A surface built from β-strands poses a mixed chemical problem: greasy side chains that are costly to leave in water lie beside charged ones that are costly to take out of it. The site studied here, on a proteinase inhibitor I42 chagasin domain-containing protein from Cloacibacillus, combined such strands with neighbouring loops, and the binder was a nanobody. Nothing was assayed; all structures and effects on binding were predicted by a model.

Target sequence: MYRFIVALCALTLLFSAGRAQAERRHAMVMPFPVTEATDIRYLEAETFLNDDFEISLAANPSTGYTWIDYDGLPTAISFVSRTYDPPAAAMPGAEGRERLRYHANATGHNHIILKYARPWEGKPAAYAVCCVYVKLPSQL

Starting nanobody: EVQLVESGGGLVQPGRSLTLSCAASGFTENMIGYGWYRQAPGKQRELVAAIFDEVTIVADSVKGRFTISRDNAKNSIYLQMNSLRPEDTALYYCAALGLATPPAYWGQGTQVTVSS

Computed backbone of the complex, before any changes:
């Protein structure tokens, strides 16, 4: 099984005797644009317990479409925020990026399932399934 | 390479049930699961349901009526279709899901016709 995972994790540890380490943050990018018939995108990522992480997905909210939860989040994952980054050039049909930020509350394997839909219509144009493995930081 | 063979389609009355089966053989390195898709005349192909390891997706239009399942021992994927409606009339395809979109491996399709 081959997957493309873009993961950026920064972990900052303050030395209670003076040490510090880089803080890590995972960012996951959908490898394909949302321009095809109803389909499923699958991603894998790893993060650490109590870290925030982001899923970055192509989007064009001017069409009324946005990435929303398919069926709620697992209890191990909390939603933090949504940010939209517009495309660099204002071209017809240009997609920007929706960044969905989450918090990892518990270790283990979890799935985040999203649908790309207009909230009032309910018929999605796409699905995204992100498998997130939450690890203990001491496993570094 | 993956081979997929659908069966179980037919003509049924509204409100009845059908079970579609997909016999899978072979594998590909990129495969993550299976999906059922359907295409009605003059419409684009649409996802009906998908199954990965421990996760399923069911399209909103058939949620509560259709269920996808897998029998690993038989390497088979099933679509249980309950409370069928005329708008469920379509050619139903089994597909192997992977990193490539659209899926590279499809069955030949099985016709479901819901009519009085």
């Amino acid at each position: 099984m081959y997957r493309f995972i873009v993961a950026l994790c920064a972990l900052t540890l303050l030395f209670s005797a003076g040490r510090a380490q880089a803080e890590r943050r995972h960012a996951m990018v959908m490898p394909f644009p949302v321009t095809e018939a109803t389909d499923i995108r699958y991603l894998e990522a790893e993060t650490f317990l109590n870290d925030d992480f982001e899923i970055s997905l192509a989007a064009n909210p001017s069409t009324g479409y946005t990435w929303i939860d398919y069926d709620g989040l697992p209890t191990a994952i909390s939603f933090v925020s949504r940010t939209y980054d517009p495309p660099a050039a204002a071209m017809p049909g240009a997609e920007g990026r929706e960044r969905l930020r989450y918090h990892a509350n518990a270790t283990g394997h979890n799935h985040i399932i999203l649908k790309y839909a207009r909230p009032w219509e309910g018929k999605p144009a796409a699905y995204a399934v992100c498998c997130v493995y939450v690890k203990l930081p001491s496993q570094l | 390479e993956v081979q997929l063979v659908e069966s179980g389609g037919g003509l049924v009355q509204p409100g009845r049930s059908l079970t579609l089966s997909c016999a899978a053989s072979g594998f590909t390195e990129n495969m993550i699961g299976y999906g059922w898709y359907r295409q009605a005349p003059g419409k684009q192909r649409e996802l009906v349901a998908a199954i990965f390891d421990e996760v399923t997706i069911v399209a909103d239009s058939v949620k509560g009526r259709f269920t996808i399942s897998r029998d690993n021992a038989k390497n088979s994927i099933y679509l249980q279709m309950n409370s069928l409606r005329p708008e469920d009339t379509a050619l139903y395809y089994c597909a192997a899901l992977g990193l490539a979109t659209p899926p590279a491996y499809w069955g030949q399709g099985t016709q479901v016709t819901v009519s009085s």

Residues were numbered sequentially along each chain, without an antibody scheme. Among the nanobody's binding loops, CDR2 lay across the target's Ile40, Tyr70, Ile113, Tyr127 and Val129, CDR1 met Tyr42, and CDR3 met Asp39 and Arg41. Each variant was made from the best design so far, its parent, and compared with it.

The first variant put tyrosine in place of Glu29, a CDR1 residue with no steady target contact. It was predicted to grip the target more firmly and became the parent. Tyr29 found no steady partner either. Elsewhere, binder Arg45 settled against target Ala37, while binder Leu47 left target Ile40. These contacts did not readily explain the gain.

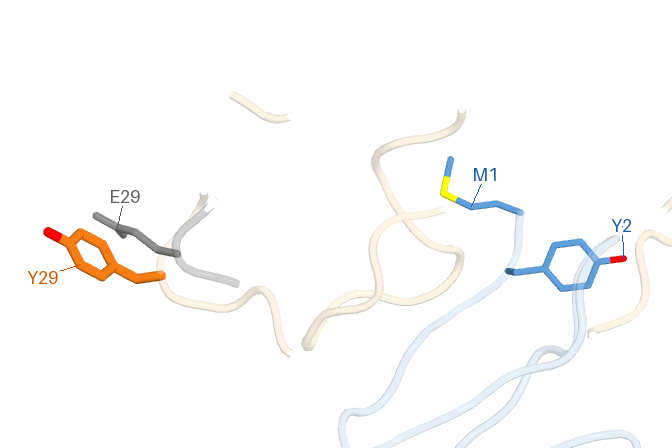
Tyrosine (orange) in place of Glu29 (gray), with the target's Met1 and Tyr2 in blue. Only one of the repeated predictions is pictured each time, with dashes for its possible hydrogen bonds; the text follows the consensus of the predictions, so the two can differ.

Glutamine in place of Val55 altered a CDR2 side chain that rested on the target's His111 and Ile113. This yielded a far looser binder in the model, and the parent stayed. Gln55 hydrogen-bonded to His111 but lost Ile113. The pose shifted, and the binder's Tyr37 and Arg45 lost contacts with the target loop from Glu36 to Thr38. A flexible amide probably made a poor substitute for compact hydrocarbon against isoleucine.

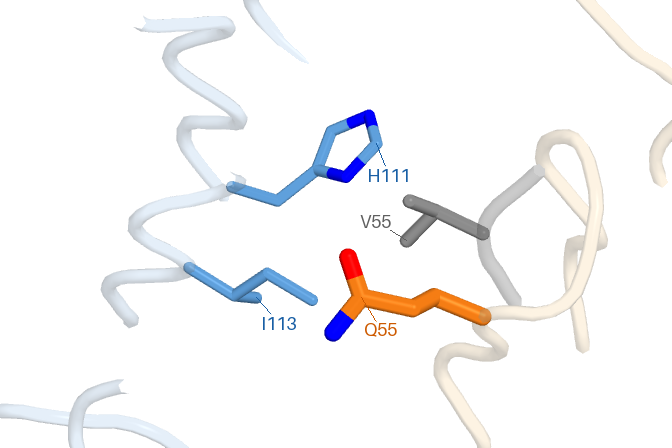
Glutamine in place of Val55, with the target's His111 and Ile113.

In CDR3, serine in place of Thr101 came with valine in place of Pro103. Thr101 had pressed against and hydrogen-bonded to the target's Asp39 and Arg41, whereas Pro103 had no regular partner. Predicted binding was improved, and both replacements were carried forward. Ser101 only grazed target Ile40 and Arg41, and Val103 made no steady contact. Removing a proline might have relaxed the loop, but this variant could not separate the two effects.

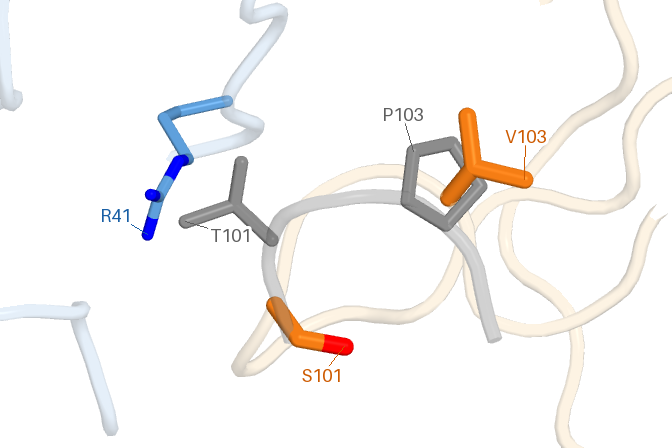
Serine in place of Thr101 and valine in place of Pro103, with target Arg41 and the old binder laid onto the new pose.

Leucine in place of Ile32 was paired with arginine in place of Phe52. Ile32, in CDR1, had touched target Tyr42, while Phe52, in CDR2, had covered target Ile40, Tyr42 and Val129. In silico, the pair lowered affinity, and it was dropped. Leu32 had no lasting contact. Arg52 kept Tyr42 and formed a salt bridge with target Glu44, while binder Ile57 picked up Ile40 and Val129 and binder Leu97 reached Tyr42. The new charge pair perhaps failed to repay the packing lost at the replaced positions.

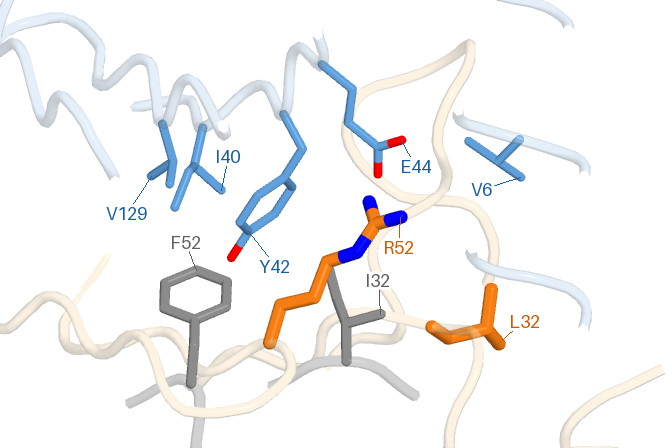
Leucine in place of Ile32 and arginine in place of Phe52, with the target's Ile40, Tyr42, Glu44 and Val129.

Isoleucine in place of Leu99 reshaped a CDR3 side chain that brushed target Tyr42. The computed advantage went to the parent, which was kept. Ile99 made no steady contact. Branching closer to the backbone may have suited this loop less well, although so light a contact offered little explanation.

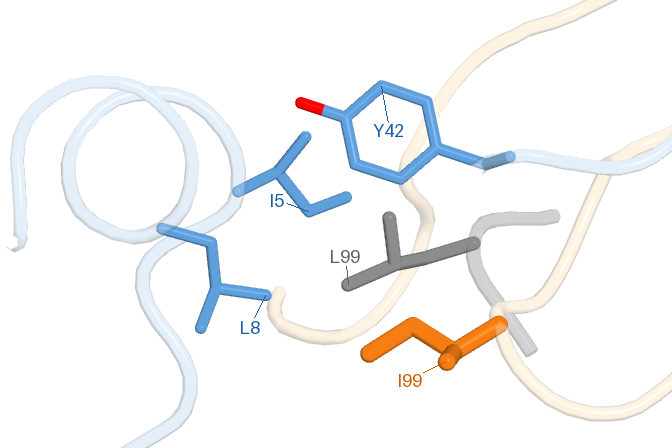
Isoleucine in place of Leu99, with the target's Ile5, Leu8 and Tyr42.

Next came tyrosine in place of Val55, which lay against target His111 and Ile113, and asparagine in place of CDR3's Pro102, which lay against target Arg41. The model's verdict was greatly reduced binding, and neither was retained. Tyr55 kept valine's partners. Asn102 nestled along target Asp39, Ile40 and Arg41, hydrogen-bonding to the aspartate and to the backbone of the others. Binder Tyr37, however, lost its hold on target Ala37 and Thr38, suggesting that local bonds came at the expense of the wider fit.

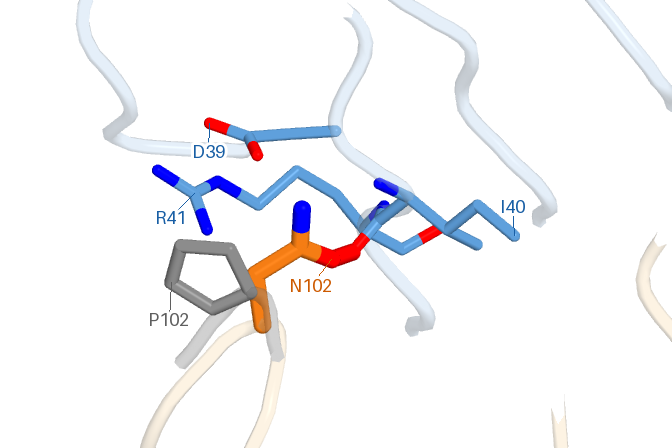
Asparagine in place of Pro102, with the target's Asp39, Ile40 and Arg41.

Valine in place of Phe52 and tryptophan in place of Ile57 redistributed bulk within CDR2. Phe52 had covered the target's Ile40, Tyr42 and Val129, and Ile57 its Tyr70, Ile113 and Tyr127. The variant was predicted to grip far less firmly and was set aside. It could not be placed reliably on the target, so its contacts were unknown. Valine might have left a gap, or tryptophan might have crowded its neighbours.

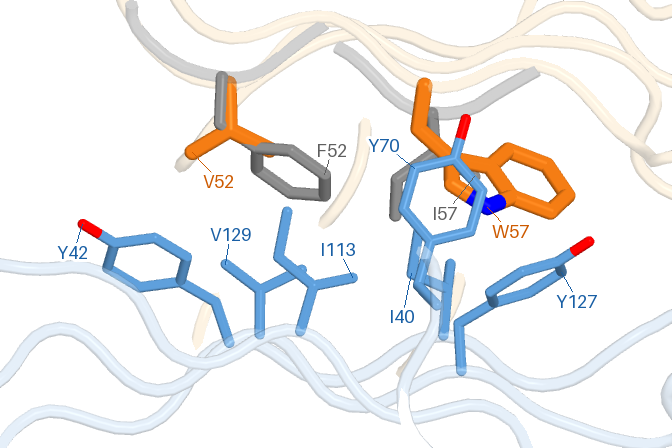
Valine in place of Phe52 and tryptophan in place of Ile57, laid onto the parent's pose, with target Ile40, Tyr42, Tyr70, Ile113, Tyr127 and Val129.

Another CDR2 variant had threonine in place of both Val55 and Val58. The former had touched target His111 and Ile113, and the latter's backbone had hydrogen-bonded to target Tyr70. The result was a far looser binder by prediction, so the parent stood. Thr58 kept the backbone bond, while Thr55, like glutamine earlier, hydrogen-bonded to His111 and lost Ile113. Since threonine nearly matches valine in shape, polarity at position 55 was a plausible cause, though Thr58 could have contributed.

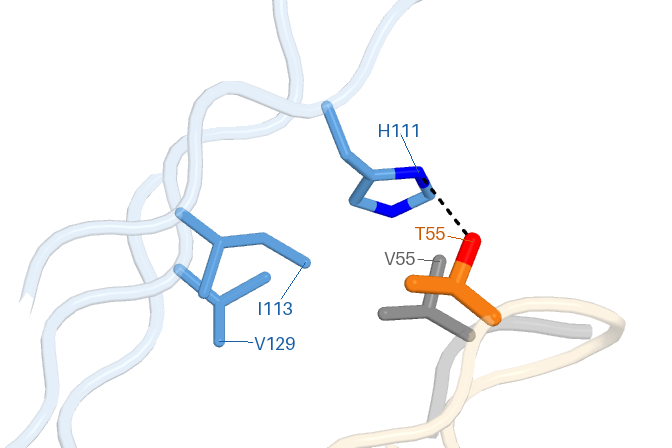
Threonine in place of Val55, with the target's His111, Ile113 and Val129.

Glutamate in place of Ile57 changed the side chain lying among target Tyr70, Ile113 and Tyr127. Modelled binding was severely impaired, and isoleucine stayed. No dependable arrangement of the complex emerged. Burying a carboxylate on this largely nonpolar patch would probably have stripped away its water with little compensation.

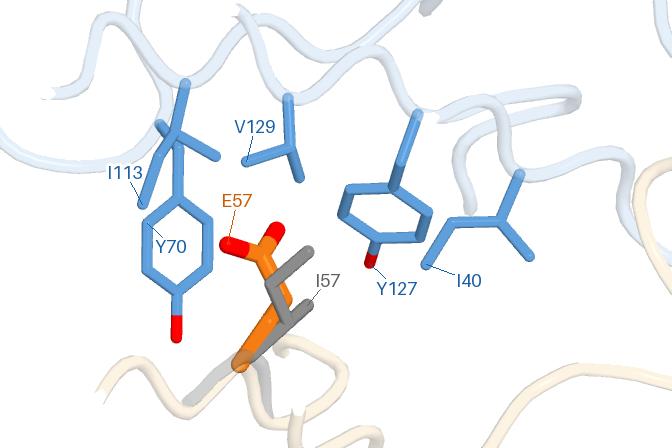
Glutamate in place of Ile57, laid onto the parent's pose, with target Ile40, Tyr70, Ile113, Tyr127 and Val129.

Histidine in place of Asp53 accompanied tyrosine in place of Val58. In CDR2, Asp53 had lacked a steady partner, while Val58 had made its backbone bond to target Tyr70. In silico, the pair raised affinity, and this variant became the parent. His53 skimmed target Tyr42, and Tyr58 preserved the backbone bond. Farther off, binder Gln44 met target Ala37, binder Leu99 met target Glu44, and binder Ala100 formed a backbone-to-backbone hydrogen bond with Tyr42. The benefit may have come indirectly, through better seating of CDR3, and could be assigned to neither replacement alone.

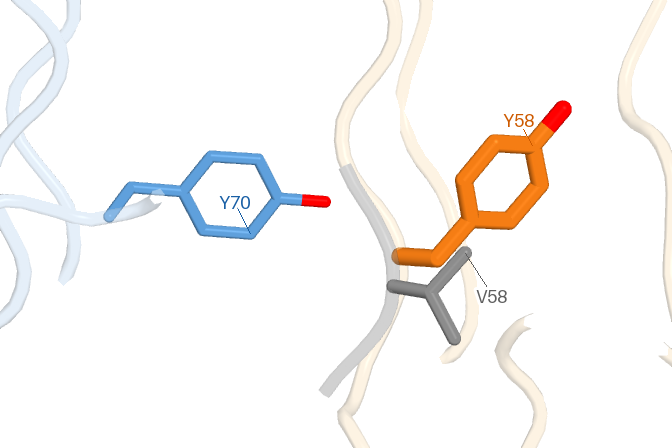
Tyrosine in place of Val58, with the target's Tyr70.

Threonine in place of Ser101 restored the starting residue where serine lightly touched target Ile40 and Arg41. The computed comparison was a tie, and serine remained. Thr101 touched the same residues just as lightly. Its methyl group seemed unimportant, hinting that Val103 had supplied the earlier gain, although the parent had since changed.

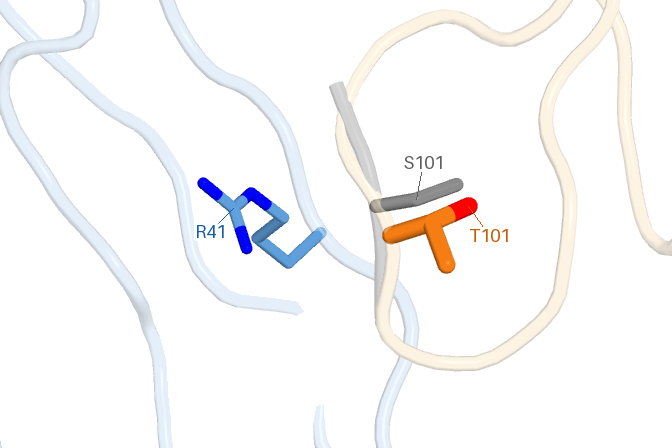
Threonine in place of Ser101, with the target's Arg41.

Tryptophan in place of Pro102 exchanged the ring that leaned on target Arg41. The predicted verdict was sharply reduced binding, and proline was kept. Trp102 spread over target Thr35, Asp39 and Arg41, but binder Leu99 lost target Glu44, and binder Ala100 lost its bond to target Tyr42. As with asparagine here, added local contacts accompanied losses elsewhere, so proline's compact rigidity may have helped to seat the binder.

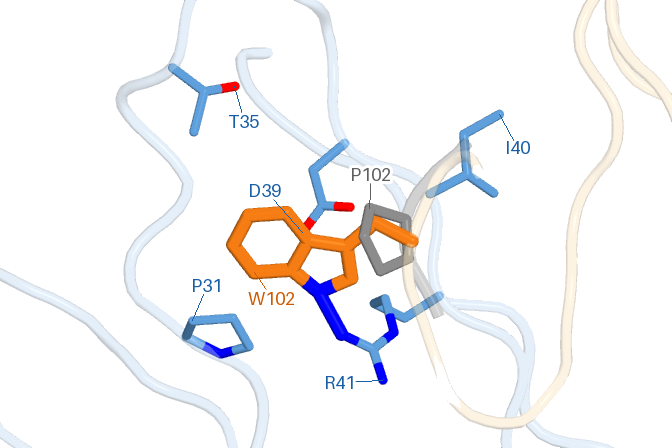
Tryptophan in place of Pro102, with the target's Thr35, Asp39, Ile40 and Arg41.

Methionine went in place of Ile57, which by then touched target Tyr70, Ile113, Tyr127 and Val129. This variant was expected to grip less firmly and was not carried forward. Met57 traded Val129 for target Ile40, while the binder's Leu99 and Ala100 lost their contacts at target Tyr42 and Glu44. Hydrophobicity alone appeared insufficient; isoleucine's branched shape probably mattered too.

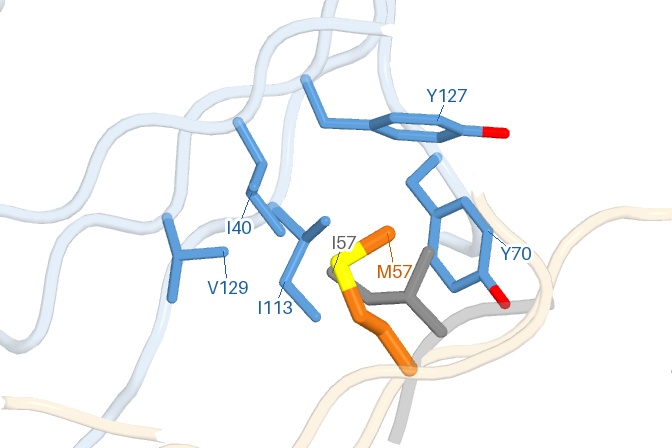
Methionine in place of Ile57, with target Ile40, Tyr70, Ile113, Tyr127 and Val129.

Tryptophan in place of Phe52 was combined with leucine in place of Tyr58. The phenyl ring had covered target Ile40, Tyr42 and Val129, and Tyr58's backbone had bonded to target Tyr70. Together the replacements yielded a looser binder in the model, leaving the parent unchanged. Leu58 kept the bond, but Trp52 lost Tyr42. Binder Leu99 also left target Glu44, and binder Ala100 lost its backbone bond. Either the larger ring or the missing tyrosine could have disturbed the fit.

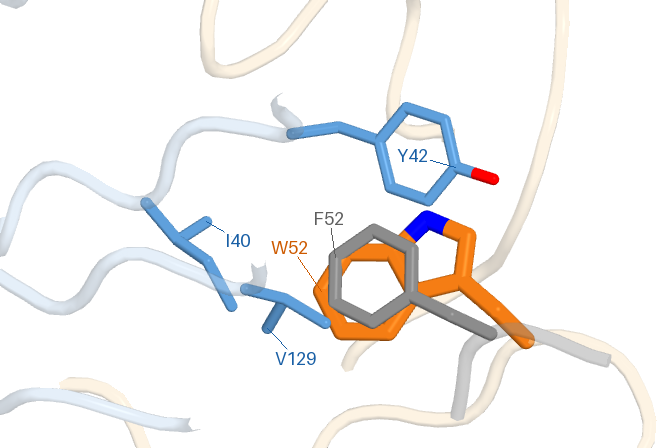
Tryptophan in place of Phe52, with the target's Ile40, Tyr42 and Val129.

Methionine in place of Thr56 lengthened a CDR2 residue in glancing contact with target Tyr70. Predicted binding was preserved, and the parent was retained. Met56 likewise only brushed Tyr70, although binder Gln44 gained contact with target Thr35. Position 56 seemed peripheral enough to accept either side chain.

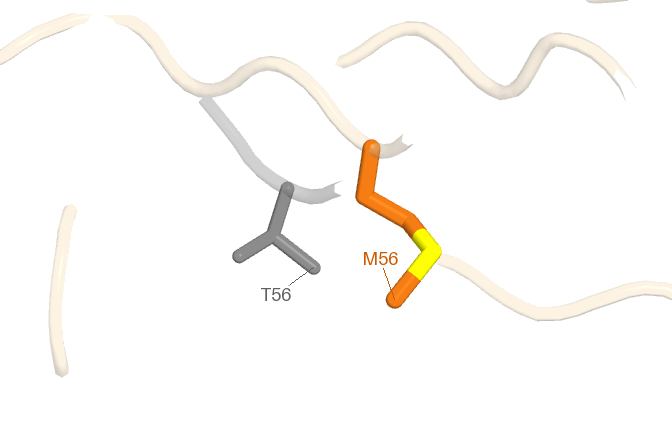
Methionine in place of Thr56, with no target residue close enough to be drawn.

The best design overall carried Tyr29, His53, Tyr58, Ser101 and Val103. It was predicted to bind far better than the starting nanobody, and its interface was modelled with confidence.

Final sequence: EVQLVESGGGLVQPGRSLTLSCAASGFTYNMIGYGWYRQAPGKQRELVAAIFHEVTIYADSVKGRFTISRDNAKNSIYLQMNSLRPEDTALYYCAALGLASPVAYWGQGTQVTVSS

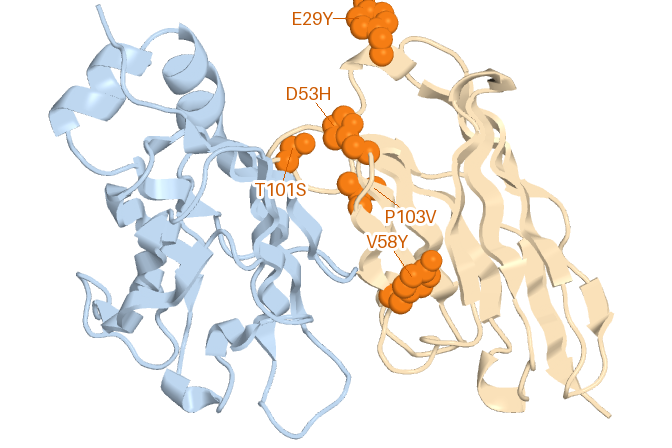
The whole final complex, with the target pale blue, the binder pale orange and side chains differing from the start as orange spheres.

The predictions favored a closely fitted, nonpolar CDR2: phenylalanine at 52 over target Ile40, Tyr42 and Val129, small valine at 55 against target His111 and Ile113, and branched isoleucine at 57 among target Tyr70, Ile113, Tyr127 and Val129. In CDR3 they favored Leu99 and Pro102, with Ala100's backbone bonded to target Tyr42. The framework contributed too, with Tyr37, Gln44, Arg45, Leu47 and Trp106 holding the target loop from Glu36 to Thr38, and Asp60 pairing with target Lys115.

Predicted gains came from replacements around this core, at positions whose new side chains made little direct contact. The model disfavored variants that brought charge, polarity or a different shape to binder positions 52, 55 or 57, and those that gave up Pro102, even when they offered new hydrogen bonds or a salt bridge.